# Side-chain substitutions in a minibinder against HigA

The surface that this binder covers on HigA, the antidote protein of a bacterial toxin-antitoxin addiction module, is built from helices and adjoining loops. It mixes hydrophobic side chains, including phenylalanine, methionine and leucine, with charged glutamates and arginines.

Target sequence: MINLVDPVHPGVFIREMFMEPFEISAADLSEKLHVSPSTLSRVLNGKADLSVEMALRLSRVLGRSAESWINMQTQYSLNASRKSPNVIKELDELVPIF

Starting binder sequence: MSFEERLRGLLSPEFLRKLRLLVGSFEGVPEEEVMRQFRRMFYAVLRGAGYSDEEAQRVIALLAPVVREYYRRVEAEYARRAQ

In silico complex, binder last:
Amino acid sequence: MINLVDPVHPGVFIREMFMEPFEISAADLSEKLHVSPSTLSRVLNGKADLSVEMALRLSRVLGRSAESWINMQTQYSLNASRKSPNVIKELDELVPIF
Amino acid sequence: MSFEERLRGLLSPEFLRKLRLLVGSFEGVPEEEVMRQFRRMFYAVLRGAGYSDEEAQRVIALLAPVVREYYRRVEAEYARRAQ
């Protein structure tokens, strides 16, 4: 199995896996999802986290469970936070109770 | 870009890496359900984008054996870790 170095933001995944290879516009996708183009754009560019509501809409339009979409977002967010110097500094101050 | 050129591009290392991510996210889902969801997802996306039934089926046929191979590798890894 190929070792995946970093998780990908679900919006970036959708853009690179489906939209770019098949020339699907954000306007087309936002129309099918019944969301504003600006809301979708922020997700597609990795500028906003995938909400529960968006995951439900994606599950209807693109398939997969809403949980699968949320899991992809969670893995991305955890990886990004673990690399953040401020988060690392705060976590290093925590002491195990056992 | 022609459809034939797009079809060829789906075998690029970059696209296949993303396809592996898709398959890996089907944690604990039976193989035939993964294949059904894969076909349904790609068909819906491609038809919605204006590709013909034939074009959508060609993409699915090209990728299906790759998806199944990746699924089987992921399931083998889970079986080892669950022991």

All structures and binding outcomes described here are computed, and none is measured.

The binder is a helical protein of 83 residues. In the starting model, its first helix lies against target Pro21, Phe22 and Glu23, and its second reaches target residues including Phe13, Glu16 and Met17. Its third helix covers target Phe18 and Phe22 and extends to target Leu62 and Arg64.

Each design makes one substitution in the binder and is compared with the current lead, the best design up to that point. The starting sequence is the first lead.

## Design 1: Gly9Arg

The binder is changed by Gly9Arg, and what follows is a large predicted impairment of binding. Binder Gly9, in helix 1, has no lasting contact with the target. With arginine there, the binder cannot be placed reliably, so there are no new contacts to explain the loss. The starting sequence remains the current lead.

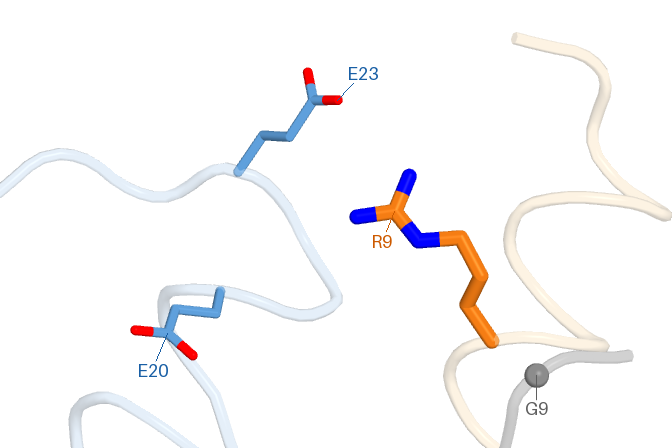
Gly9Arg is laid onto the earlier design's pose near target Glu20 and Glu23, with the old residue in gray, the new side chain in orange and target residues in blue. Throughout, dashed lines are the polar contacts of just the one model drawn; the text counts only contacts that most of the models share.

## Design 2: Ala44Thr

With Ala44Thr in place, the target is predicted to be engaged better than by the current lead. Both alanine and threonine at this helix 3 position only graze target Val61. Threonine adds a methyl and a hydroxyl group and may fill the edge of the interface more fully, although the contacts show no clear cause. Ala44Thr is carried forward.

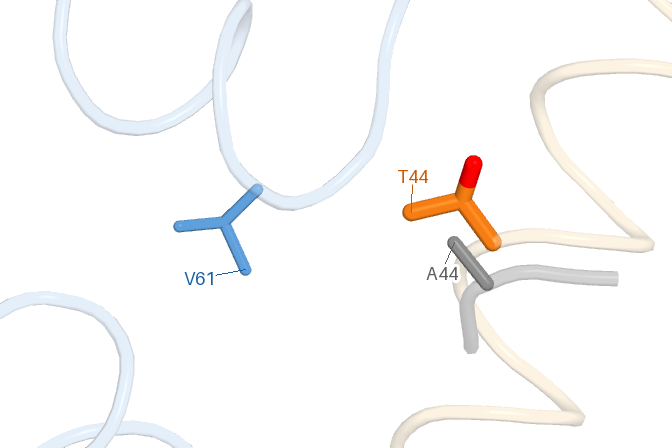
Ala44Thr is shown beside target Val61.

## Design 3: Met41Tyr

The computed effect of Met41Tyr on binding is strongly unfavorable. Binder Met41, in helix 3, nestles against target Phe18, Arg64 and Trp69, whereas the tyrosine variant has no dependable binding pose. Methionine can bend to fit among its neighbors, and a broad, rigid ring probably cannot occupy the same space. Methionine stays.

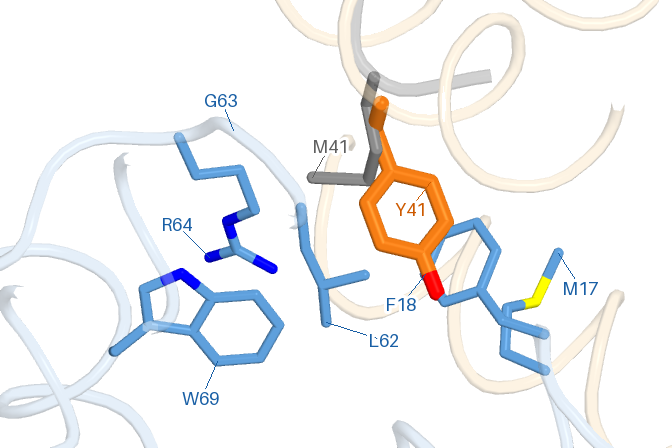
Met41Tyr is laid onto the earlier design's pose among target Met17, Phe18, Leu62, Gly63, Arg64 and Trp69.

## Design 4: Tyr78Ser

The binder is altered by Tyr78Ser, and its modelled grip stays about as it was. Neither residue at this helix 4 position touches the target consistently, which may be why the ring is dispensable here. Elsewhere, binder Lys18 gains a salt bridge to target Glu16 and binder Leu22 meets target Arg64, while binder Val74 leaves target Ile2. The substitution is not kept.

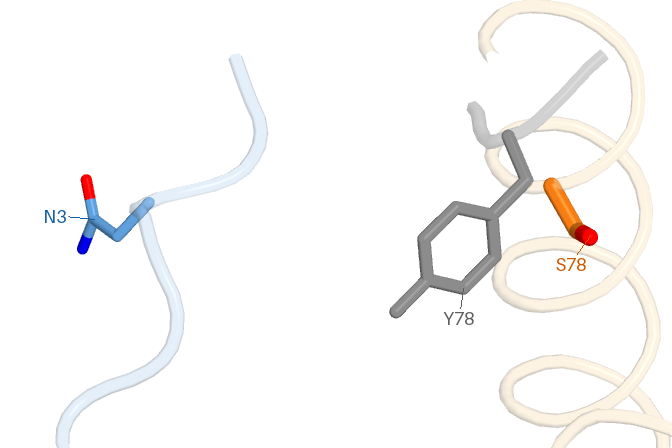
Tyr78Ser is shown with target Asn3.

## Design 5: Phe15Tyr

Under Phe15Tyr, predicted affinity for the target goes up. Binder Phe15, in helix 2, rests on target Met17 and Pro21. Tyrosine preserves that packing and adds a hydrogen bond to the backbone of target Met17. The likely advantage is that the ring still covers a hydrophobic patch while its new hydroxyl finds a polar partner.

Binder Arg6 also gains contact with target Phe22, and binder Lys18 forms a salt bridge with target Glu16, so the benefit may extend beyond the new hydrogen bond. The current lead now carries Phe15Tyr/Ala44Thr.

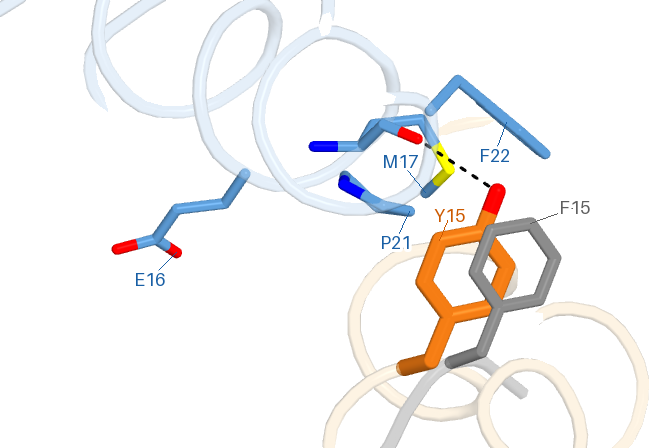
Phe15Tyr is shown with target Glu16, Met17, Pro21 and Phe22.

## Design 6: Lys18Arg

The Lys18Arg variant is predicted to bind about as tightly as the current lead. Binder Lys18, in helix 2, lies against target Glu16 and forms a salt bridge with it. Arginine does the same and also touches target Met17. Either positive side chain seems able to serve this glutamate, and lysine is retained.

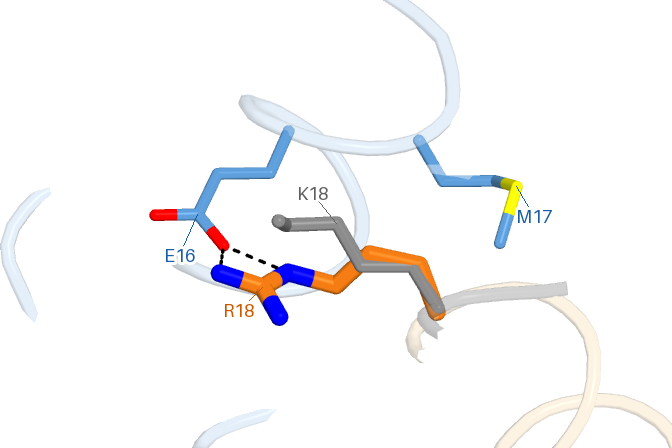
Lys18Arg is shown beside target Glu16 and Met17.

## Design 7: Met41Arg

Changing the binder by Met41Arg brings a severe impairment of predicted binding. In the current lead, the methionine sits among target Phe18, Leu62, Arg64 and Trp69. The arginine variant yields no trustworthy pose, plausibly because it brings a positive charge into a largely hydrophobic site beside a target arginine. Together with Met41Tyr, this suggests a site that prefers a slim, nonpolar side chain. The current lead is unchanged.

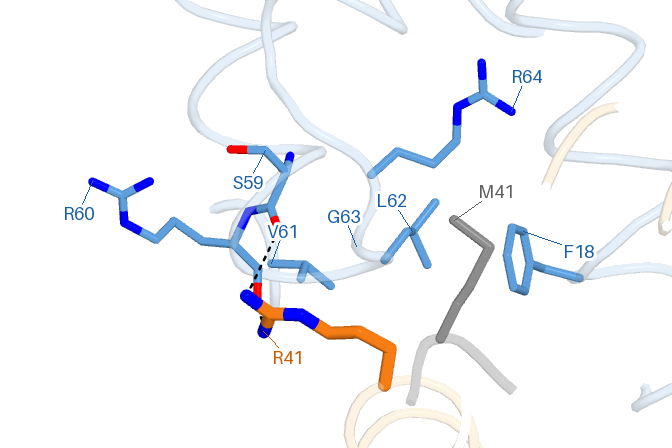
Met41Arg is shown with target Phe18 and the target stretch from Ser59 to Arg64.

## Design 8: Leu21Gln

With Leu21Gln in place, the target is engaged about as well as by the current lead in the model. Leucine at this helix 2 position contacts target Val5 and Val8, and glutamine, polar but similar in size, keeps those contacts. The backbone of binder Ser25 gains a hydrogen bond to target Arg64, and binder Glu77 meets target Leu4, without net benefit. Leucine stays.

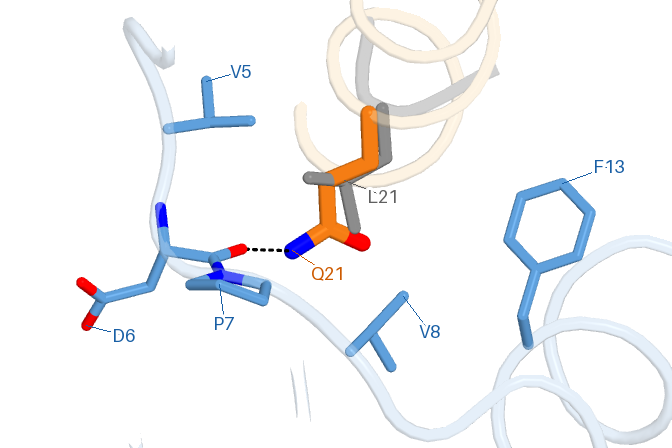
Leu21Gln is shown with target Val5, Asp6, Pro7, Val8 and Phe13.

## Design 9: Leu46Tyr

For Leu46Tyr, the predicted effect on binding is highly unfavorable. Binder Leu46, in helix 3, leans on target Phe22, as does the tyrosine that replaces it. Binder Phe3 even gains contact with target Phe22, and binder Leu10 with target Pro21.

These contacts do not explain the loss. The larger ring may fit awkwardly, or its hydroxyl may lack a partner. In either case, added contacts need not mean a better design, and the substitution is dropped.

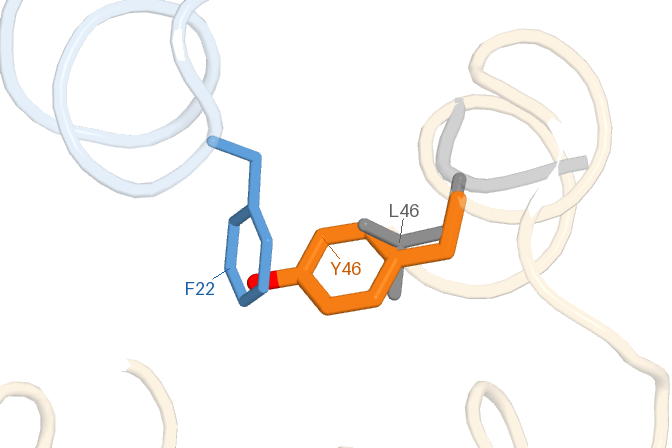
Leu46Tyr is shown against target Phe22.

## Design 10: Glu27His

Altering the binder by Glu27His leaves its predicted grip much as it was. Binder Glu27 lies in a loop and only brushes target Met1, while histidine finds no regular partner. The negative charge apparently contributes little in this pose. Glutamate is retained.

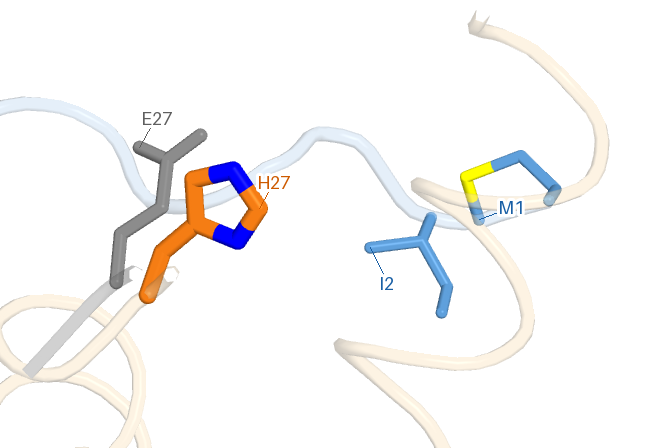
Glu27His is shown near target Met1 and Ile2.

## Design 11: Arg20Tyr

Under Arg20Tyr, computed affinity holds steady. Binder Arg20, in helix 2, makes glancing contact with target Val5, and tyrosine makes equally faint contact with target Leu4. The position seems too peripheral for either a charge or an aromatic ring to matter much. The current lead stands.

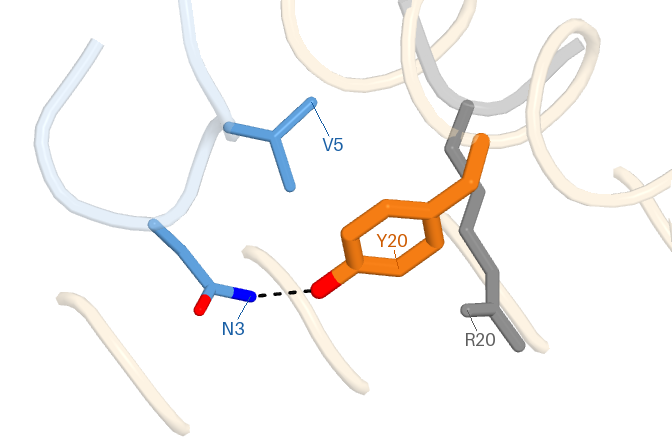
Arg20Tyr is shown with target Asn3 and Val5.

## Design 12: Lys18Ser

The Lys18Ser variant is expected to bind about as tightly as the current lead. Serine gives up lysine's packing and salt bridge with target Glu16 but forms a hydrogen bond to the same residue. A neutral hydrogen-bond donor thus appears able to stand in for the charge in this setting. Lysine stays.

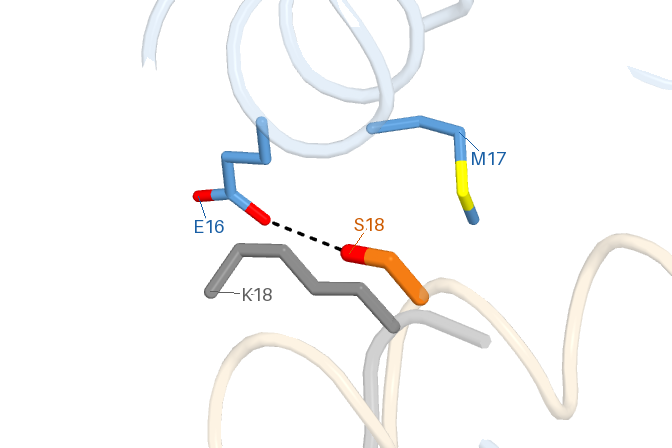
Lys18Ser is shown beside target Glu16 and Met17.

## Design 13: Glu27Gln

The binder is changed by Glu27Gln, with no net effect on predicted binding. Glutamine keeps roughly the shape of glutamate without its charge, and the marginal contact with target Met1 fades. Like Glu27His, this suggests that little depends on this loop side chain. The substitution is not adopted.

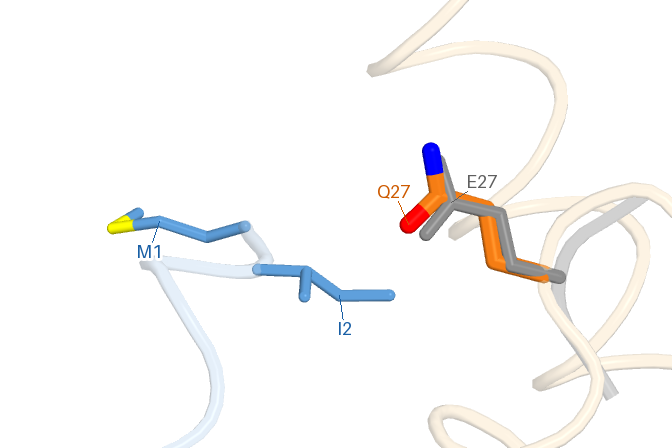
Glu27Gln is shown near target Met1 and Ile2.

## Design 14: Leu21Ser

With Leu21Ser in place, predicted engagement of the target roughly matches that of the current lead. The short serine scarcely reaches target Val5 and Val8, on which leucine rests, while binder Val74 gains contact with target Leu4. Since glutamine is also tolerated, hydrophobic packing from binder position 21 probably contributes little. Leucine is retained.

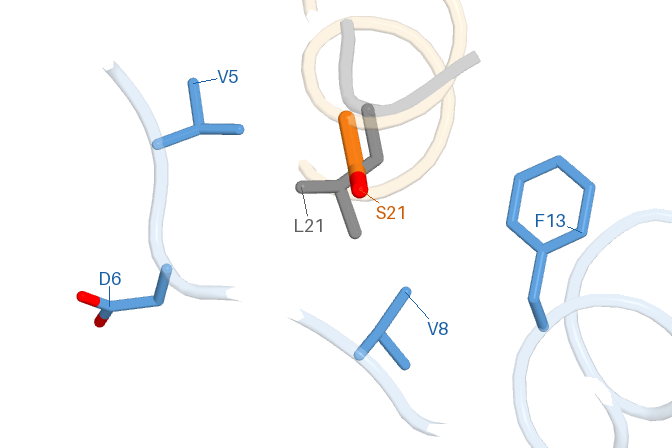
Leu21Ser is shown with target Val5, Asp6, Val8 and Phe13.

## Design 15: Leu22Ala

The modelled effect of Leu22Ala on binding is essentially neutral. Binder Leu22, in helix 2, touches target Phe13 and Arg64, and alanine reaches only the phenylalanine.

The surrounding contacts rearrange. The backbones of binder Gly24 and Ser25 form hydrogen bonds to target Gln75 and Asn71, respectively, and that serine also meets target Met72. Meanwhile binder Leu21 loses target Val8, and binder Phe42 loses target Met17. These gains and losses may offset each other. The current lead keeps leucine.

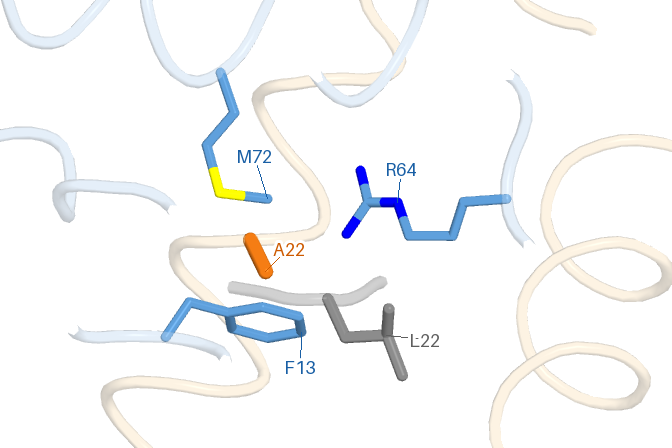
Leu22Ala is shown with target Phe13, Arg64 and Met72.

## Design 16: Leu22Lys

The binder is altered by Leu22Lys, and its predicted grip is greatly loosened. Leucine lies against target Phe13 and Arg64, but with lysine no convincing arrangement of the complex emerges. Because alanine is tolerated, the loss of leucine alone is an unlikely cause. More probably, a long, positively charged side chain is costly beside a phenyl ring and an arginine. The substitution is rejected.

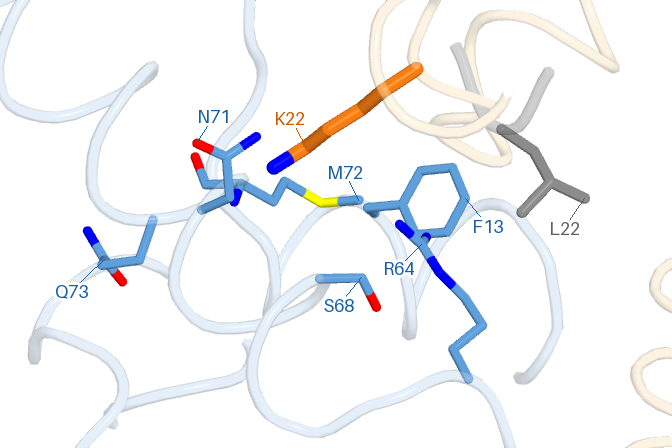
Leu22Lys is laid onto the earlier design's pose among target Phe13, Arg64, Ser68, Asn71, Met72 and Gln73.

## Design 17: Gly9Arg

Under Gly9Arg, now made in the Phe15Tyr/Ala44Thr binder, predicted affinity rises sharply. Where glycine has no stable contact, arginine forms a salt bridge with target Glu23, and the pose shifts. Binder Lys18 gains a salt bridge to target Glu20 and a hydrogen bond to the backbone of target Glu16. Binder Arg6 gives up its packing and salt bridge with target Glu23, and binder Leu21 trades target Val5 for target Glu16.

The new pose appears to match the binder's positive charges better to the target's glutamates. Yet the same substitution fares far worse than the starting sequence in Design 1. Binder Tyr15 and Thr44 may steady the interface enough for the arginine to become useful, although their separate roles in this are untested. Gly9Arg joins the current lead.

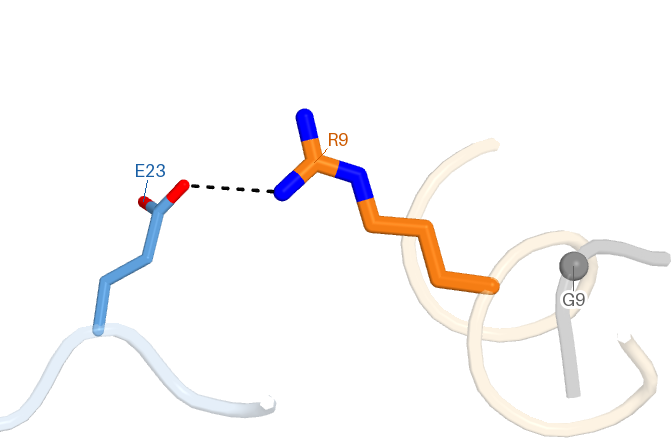
Gly9Arg is shown with target Glu23, with the old binder laid onto the new pose.

## Design 18: Lys18Ala

The Lys18Ala variant is predicted to bind far less tightly than the current lead. Alanine touches target Glu16 and Met17 but cannot reproduce lysine's salt bridges to target Glu16 and Glu20 or its hydrogen bond to the target backbone.

The pose shifts again. Binder Arg9 loses target Glu23, which pairs once more with binder Arg6. Binder Leu21 and Ser25 part from target Glu16 and Met72, respectively, while binder Leu19 meets target Met17.

Arginine and serine, both tolerated at binder position 18, keep a polar link to target Glu16, so alanine's lack of one may explain the difference. Those variants lack binder Arg9, however, and the lysine may simply matter more in the pose that accompanies it. Lysine stays.

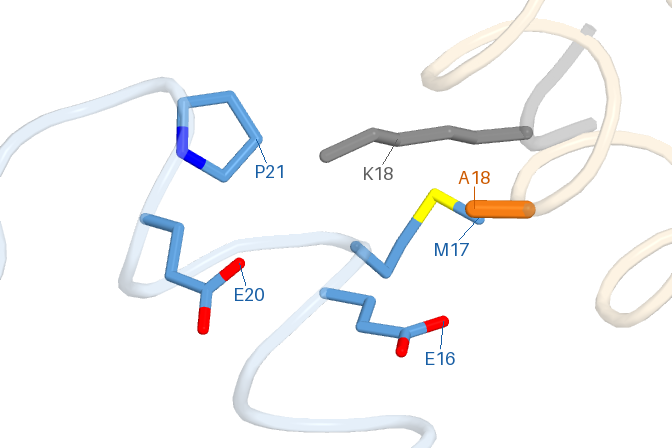
Lys18Ala is shown with target Glu16, Met17, Glu20 and Pro21.

## The final design: Gly9Arg/Phe15Tyr/Ala44Thr

Design 17 is the best overall. It is predicted to bind far better than the starting sequence, and its interface is modelled with confidence.

Final binder sequence: MSFEERLRRLLSPEYLRKLRLLVGSFEGVPEEEVMRQFRRMFYTVLRGAGYSDEEAQRVIALLAPVVREYYRRVEAEYARRAQ

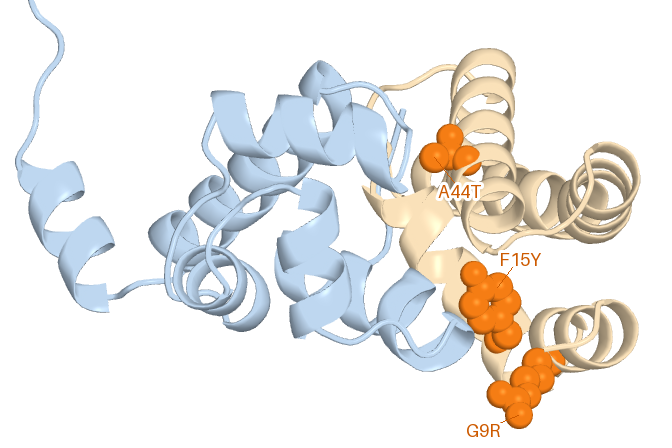
The whole final complex is shown with the target in pale blue, the binder in pale orange and the side chains that differ from the start as orange spheres.

## What this target wants from a binder

The predictions favor a closely fitted hydrophobic center. At binder position 41 they prefer flexible, nonpolar methionine, which in the final model meets target Phe13, Phe18, Gly63 and Arg64. At binder position 46 they prefer leucine against target Phe22. Binder Leu10, Phe42 and Val45 complete this center, although no substitution tests them.

Around the center, the predictions favor well-placed polar groups. Binder Tyr15 combines ring packing with a hydrogen bond to the backbone of target Met17. Binder Thr44, which ends up against target Leu62 and Gly63, is preferred to alanine. With both present, the target's acidic stretch of Glu16, Glu20 and Glu23 is best met by positive side chains, binder Arg9 and Lys18. Binder positions 20, 21, 27 and 78 tolerate the replacements tried, though all are tested before the pose shifts.

The predictions argue against tyrosine or arginine at binder position 41, tyrosine at 46, and lysine at 22, where nonpolar leucine and alanine both serve. They also disfavor alanine at binder position 18 once Arg9 is present, and Arg9 on its own in the starting binder.